The target is SdhE from Thiohalophilus, an FAD assembly factor whose family helps attach the flavin cofactor to succinate dehydrogenase. The site is a largely helical surface with an adjoining loop, where hydrophobic side chains lie among charged ones.

Target sequence: MTMLTDSTPEQSRIYWQCRRGMLELDLMLQPFVENHFTRLTQQQRDALATLLTYPDQQLLDYLLGYGVPHDKDVADVAEQIRNAAGT

The binder is a 74-residue minibinder with this starting sequence: MSEKEIRSSIKIIKIILKHIKKLLKSPDKDSKKGKRKIRKEYRAAKKYIKRLAKSKKARKKARRFKRKLKRLMN

In silico complex, binder last:
């Protein structure tokens, strides 16, 4: 299933931002939004939006655990994405 | 290759292999778009596995991933 069902405008907008064209990022970000976005608080959603503003290589480093974003809320969301993908 | 780079490559390979397995179970696997996506991810997995194999410390792991990829594509 690759389609996002029953999404809000906010979730759809965030999902578009998860289309990076870099395979590693797409495979971590898109399933996270598909499966977890509705359970995030607004603060977590805002932090996710901030995380998605980073350039692709910096974002990948954060998602793989090489570096920690300055903002604690952003760092926490990056960790959630990493945990959901790697396990 | 540093220990950090080895761990990164292993994590990336696992993510790609998991997704290839999902694509191969999809009803779209035989479509033009599905075949193209599988081929792209196969090439990416091979690239990361080849990089991992350059490290003596990770050579056994790289061989296991290579065999796993081969079995998935059969």
């Amino acid at each position: 299933m690759t389609m996002l069902t029953d999404s809000t405008p906010e979730q759809s907008r965030i999902y578009w931002q998860c289309r990076r064209g870099m395979l590693e990022l797409d495979l971590m970000l898109q399933p996270f939004v598909e499966n977890h976005f509705t359970r995030l608080t607004q603060q977590q959603r805002d932090a996710l939006a901030t995380l998605l503003t980073y350039p692709d290589q910096q974002l990948l480093d954060y998602l793989l655990g090489y570096g920690v974003p300055h903002d604690k809320d952003v760092a926490d969301v990056a960790e959630q994405i990493r945990n959901a993908a790697g396990t | 290759m540093s220990e950090k780079e080895i761990r990164s490559s292993i994590k990336i390979i696992k993510i790609i292999l998991k997704h290839i397995k999902k694509l191969l179970k999809s009803p779209d696997k035989d479509s033009k778009k599905g075949k193209r996506k599988i081929r792209k991810e196969y090439r990416a997995a091979k690239k990361y596995i080849k990089r991992l194999a350059k490290s003596k410390k990770a050579r056994k792991k790289a061989r296991r991933f290579k065999r796993k990829l081969k079995r998935l594509m059969n």

At the start, binder helix 1 supplies most of the interface. Its K4 and S8 rest against target Y66, S8 and I12 against target L64, and I12 also against target E24. Binder K11 lies near target R82. Farther along, binder I15 meets target L27 and M28, I16 meets target L23, and H19 meets target L27. From binder helix 2, E41 leans on target L23, and Y48 both touches and hydrogen bonds to target E24.

All structures here are computational predictions, and all outcomes are calculated from their interfaces rather than measured. Each mutant is made from the best design so far, the incumbent, and compared with it.

K4R leaves predicted affinity about where it was. The lysine, near the beginning of helix 1, lies against the ring of target Y66, whereas the arginine only grazes target L64. Both side chains are long, flexible and positive, so that shared character may matter more here than the exact contact. The starting design remains the incumbent.

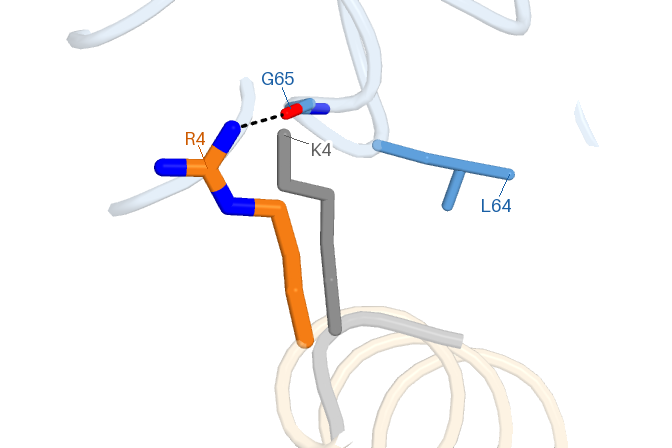
K4R beside target L64 and G65, with the old binder laid onto the new pose; in the close-ups, the old side chain is gray, the new one orange and the target's residues blue. Only one of the repeated predictions is pictured each time, with dashes for its possible hydrogen bonds; the text follows the consensus of the predictions, so the two can differ.

With E41T, computed binding holds roughly steady. Threonine at this helix 2 position sits against target L23, as the glutamate does. A leucine side chain offers no partner for a charge, which may be why a shorter, neutral residue serves equally well. The replacement is not kept.

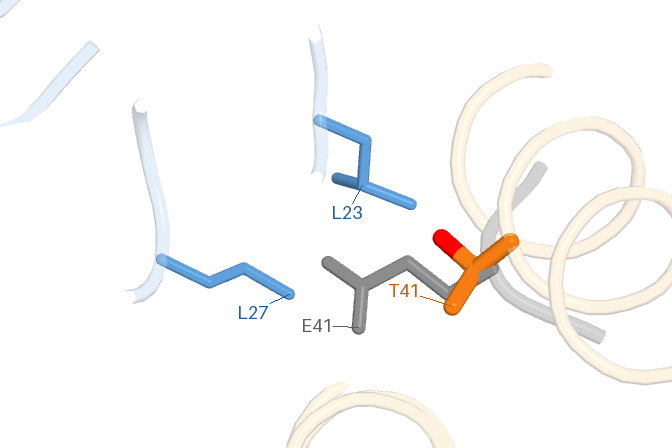
E41T with target L23 and L27.

I15L is predicted to destabilize the complex. The isoleucine, midway along helix 1, fits against target L27 and M28, but the leucine mutant cannot be placed reliably on the target. The two residues match in size and differ in branching, so shape may matter at this hydrophobic patch, though there are no trustworthy new contacts to confirm it. Binder I15 stays.

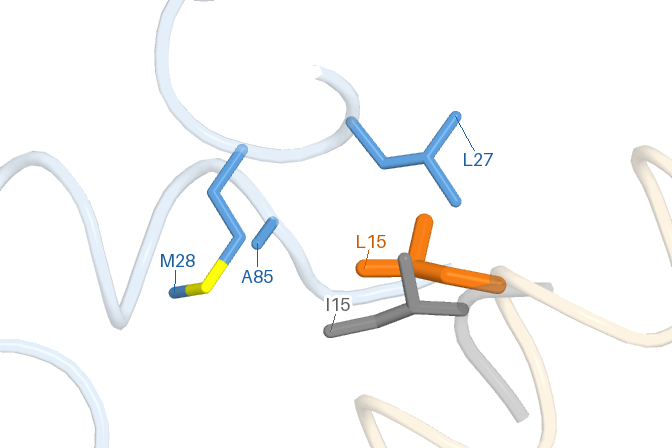
I15L with target L27, M28 and A85.

D28N is expected neither to help nor to hurt. This position is in a binder loop, and neither aspartate nor asparagine keeps a consistent contact with the target. Removing the negative charge appears to matter little to the interface, and the incumbent stands.

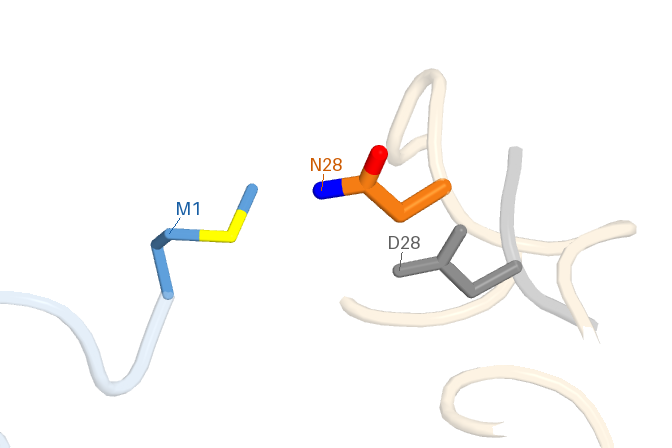
D28N in the binder loop, with target M1.

For K4W, predicted affinity decreases. The lysine lies against target Y66, and although a tryptophan could in principle stack on that tyrosine, the mutant has no dependable bound arrangement. Since arginine is tolerated here, the rigid bulk of the ring or the loss of positive charge may be responsible. The mutant is dropped.

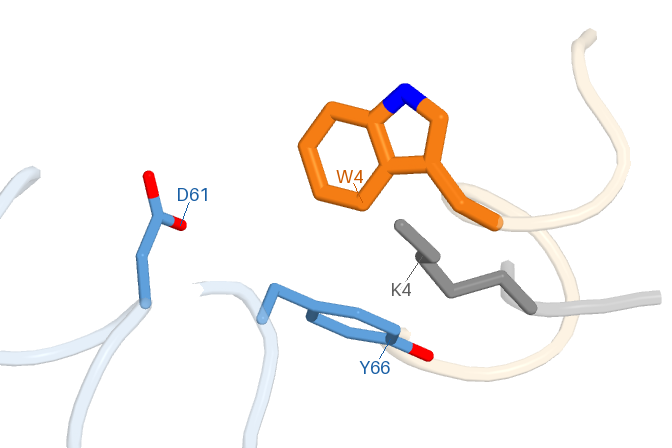
K4W with target D61 and Y66.

K4W+S8V is predicted to destabilize the complex severely. In the incumbent, these residues sit a helical turn apart and share target Y66, with S8 also touching target L64. The mutant's placement is too uncertain to describe its contacts. The loss is larger than with K4W alone, which suggests that a branched, nonpolar valine suits position 8 poorly, at least alongside the tryptophan. Neither replacement is carried forward.

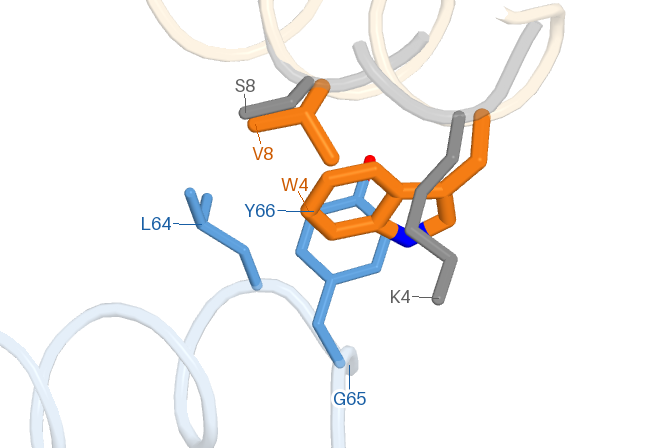
K4W+S8V laid onto the earlier design's pose, with target L64, G65 and Y66.

Computed binding for K4F+Y48K goes down. The pair removes both the lysine lying on target Y66 and the helix 2 tyrosine that rests against target E24 and hydrogen bonds to it. A lysine at position 48 might seem a natural partner for that glutamate, but no reliable structure supports such a salt bridge. Neither replacement is tested alone, so the loss cannot be assigned to one of them, and both are discarded.

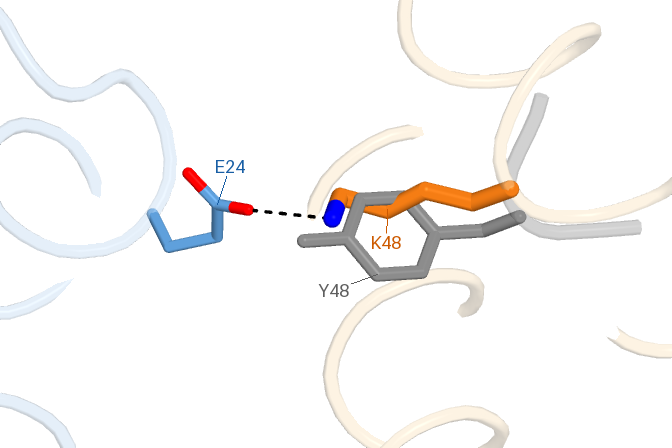
The Y48K replacement with target E24.

K22Y is expected to hurt a great deal. Binder K22, toward the end of helix 1, has no persistent contact with the target, and where the tyrosine mutant sits is unclear. The contacts do not explain this result. The lysine is retained.

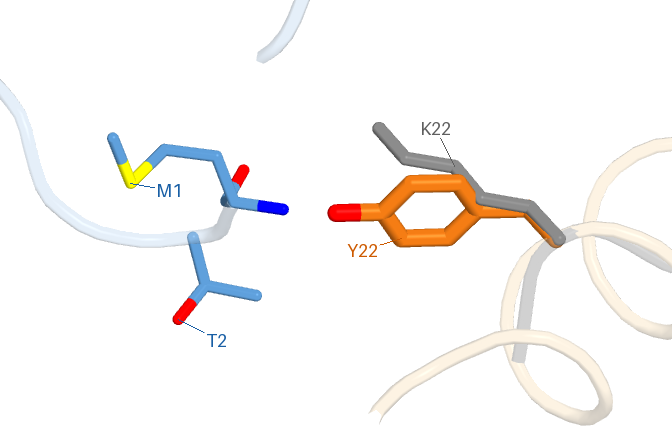
K22Y laid onto the earlier design's pose, with target M1 and T2.

K40R makes no appreciable difference to predicted affinity. The lysine on helix 2 has no regular partner on the target, while the arginine forms a hydrogen bond to the backbone of target G21. A polar contact at the rim of an interface competes with water, which may be why this one adds so little. The starting design is still the incumbent.

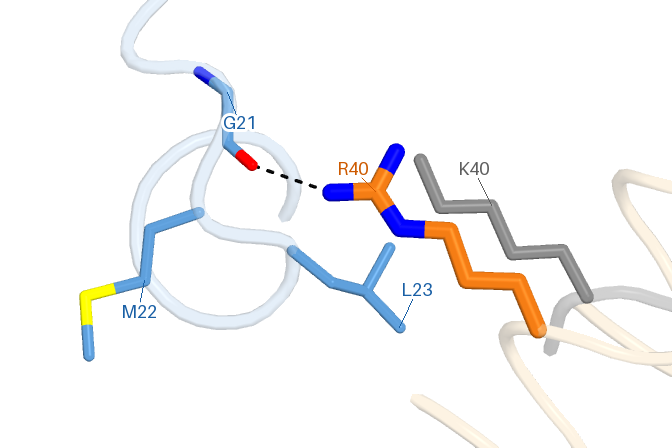
K40R with target G21, M22 and L23.

With K11Y, predicted affinity increases sharply. The lysine on helix 1 holds its positive charge close to that of target R82. The tyrosine instead nestles against target M28, L64 and R82 and hydrogen bonds to the R82 backbone. Elsewhere, binder S8 gains a hydrogen bond to target Y66, and binder K18 gains one to the backbone of target T87. The likely explanation is that the replacement relieves a repulsion, covers hydrophobic surface with its ring and anchors its hydroxyl, though these contributions cannot be separated. The K11Y mutant becomes the incumbent.

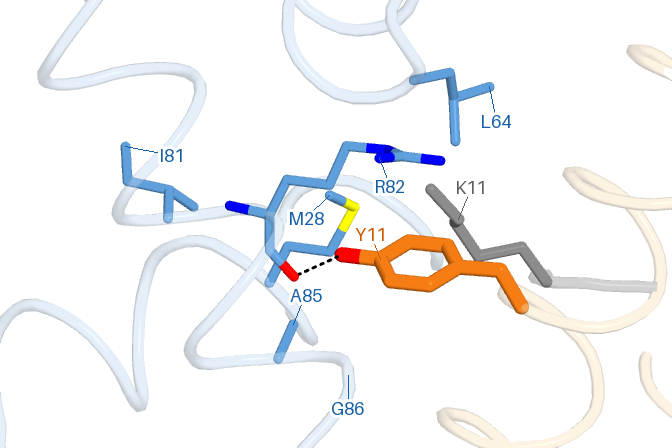
K11Y among target M28, L64, I81, R82, A85 and G86.

K33R, made on the new incumbent, leaves computed binding essentially unchanged. The lysine on helix 2 has no lasting contact, whereas the arginine reaches target M1. Meanwhile, binder I15 loses touch with target M28. The gain and loss may offset each other, or both may be minor. The replacement is not adopted.

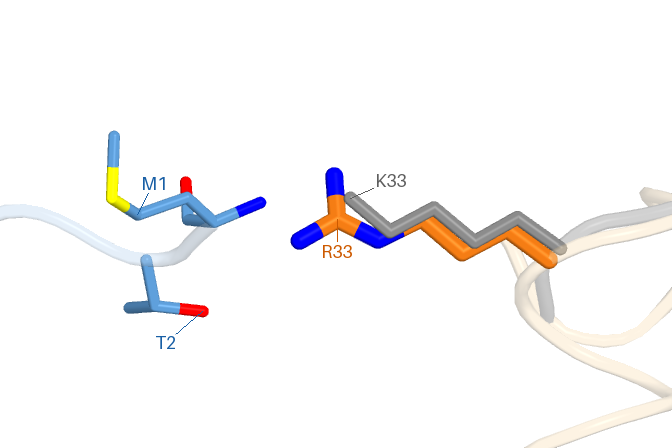
K33R with target M1 and T2.

K22N sends computed binding down. In this incumbent the lysine just brushes target T2, and the shorter asparagine has no consistent contact. So faint a touch hardly accounts for the loss. Both tyrosine and asparagine remove a positive charge here, so one possibility is a longer-range attraction to the target, which is acidic overall. Binder K22 stays.

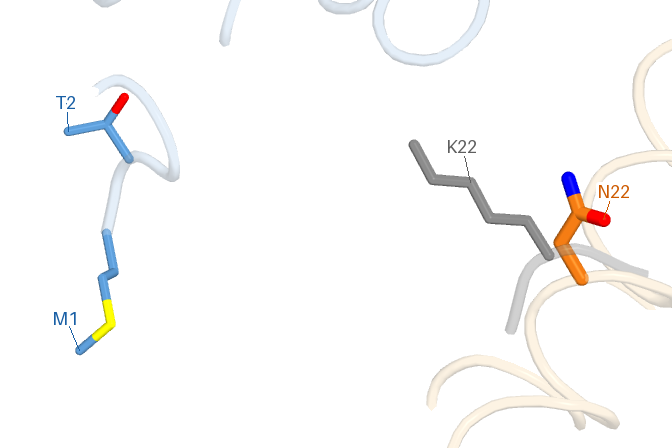
K22N with target M1 and T2.

K4V is expected to hurt. In the incumbent, K4 lies along target Y66 and also hydrogen bonds to the backbone of target G65. Valine keeps the contact with Y66, but its side chain cannot make that bond. Together with the arginine and tryptophan mutants, this suggests that the position needs reach and a positive tip more than it needs hydrophobic contact. The incumbent is unchanged.

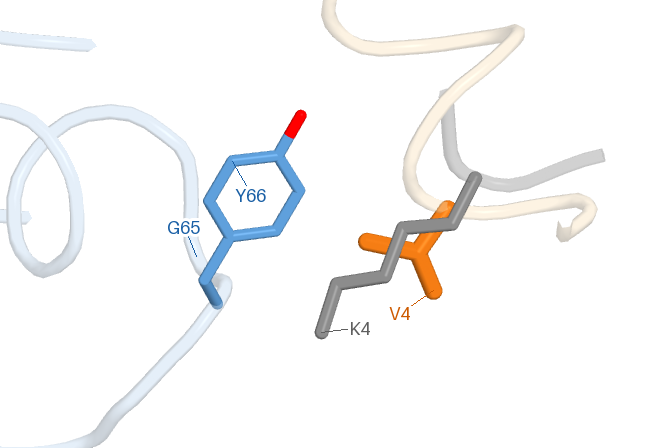
K4V with target G65 and Y66.

The pair D28K+A44L is predicted to destabilize the complex. Binder loop position 28 has no steady partner with either residue. On helix 2, A44 only skims target L23, while the larger leucine presses against target L23 and E24, and binder I12 loses its contact with E24. The leucine may be crowding a space already served by helix 1, but the charge reversal in the loop could also contribute, as the earlier D28N only removes a charge. Neither replacement is kept.

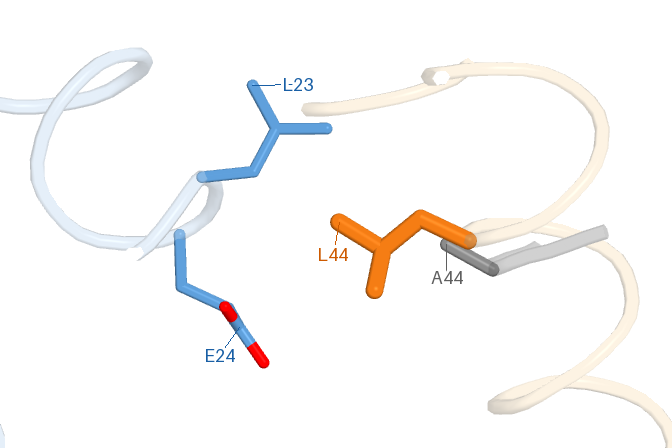
The A44L replacement with target L23 and E24.

I12L is predicted to stabilize the complex. Leucine at this helix 1 position touches target E24 and L64, just as isoleucine does, and binder I15 gives up its contact with target M28, so the contacts alone do not explain the gain. Leucine may fit the same surface more comfortably, or its greater preference for helices may help. The same exchange is expected to hurt at position 15, which points toward local fit. I12L joins K11Y in the incumbent.

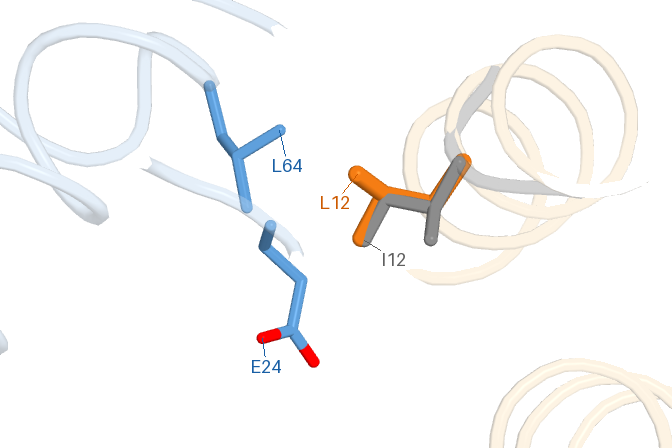
I12L with target E24 and L64.

With S8N+K29R, computed binding goes up. The serine on helix 1 hydrogen bonds to target Y66. Asparagine preserves that link, adds hydrogen bonds to target R82 and the backbone of target L64, and lies against both L64 and Y66. Nearby, binder E5 also settles onto target Y66. Binder loop position 29 makes no sustained contact as either lysine or arginine. The contacts point to the asparagine, whose amide can both donate and accept hydrogen bonds, but no mutant separates its effect from that of K29R. Both replacements are carried forward.

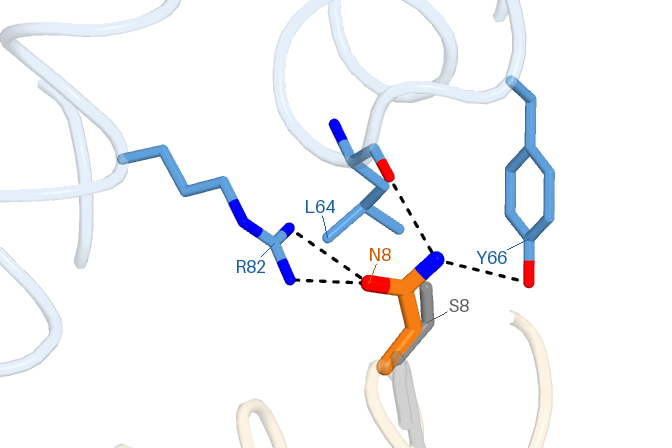
The S8N replacement with target L64, Y66 and R82.

The best design overall is S8N+K11Y+I12L+K29R. Its predicted affinity is far higher than that of the starting design, and its interface is modelled with confidence.

Final sequence: MSEKEIRNSIYLIKIILKHIKKLLKSPDRDSKKGKRKIRKEYRAAKKYIKRLAKSKKARKKARRFKRKLKRLMN

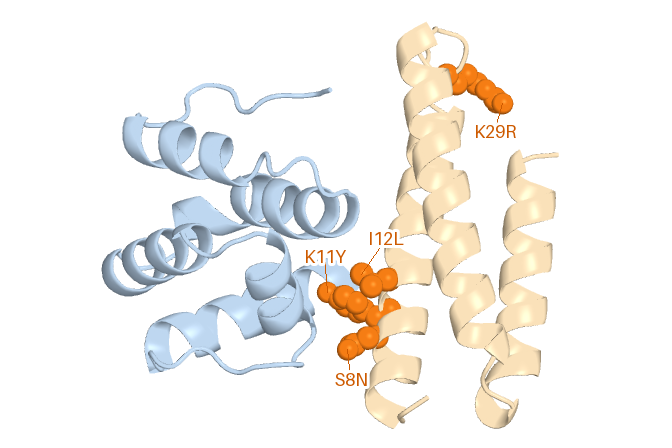
The whole final complex, with the target pale blue, the binder pale orange and the side chains that differ from the start as orange spheres.

For this target, the predictions favor a binder that lays one helix across the site, with positions 8, 11 and 12 gathered around target L64. The clearest preference is at binder position 11, for an uncharged aromatic residue with a polar tip: tyrosine covers target M28, L64, R82, A85 and G86 and bonds to the R82 backbone. Position 12 does better with leucine against target E24 and L64, while position 15, against target L27 and A85 in the final design, favors isoleucine over leucine. At position 8, a small amide that links target L64, Y66 and R82 appears suitable, although the evidence comes from a paired replacement.

Around that center, the predictions favor a long, positive side chain at binder position 4, beside target G65 and Y66, and lysine at position 22 despite its scant contact. The final interface also retains binder K18 at the backbone of target T87, H19 on target L27 and Y48 on target E24, though none of these is tested alone. Binder position 41 can meet target L23 with either glutamate or threonine, and extra arginine contacts from positions 33 and 40 bring no computed benefit. The predictions argue against a lysine at position 11 facing target R82, hydrophobic residues at position 4 and neutral replacements at position 22. Valine at 8, leucine at 44 and lysine at 48 also warrant caution, as each appears only in a pair predicted to destabilize the complex.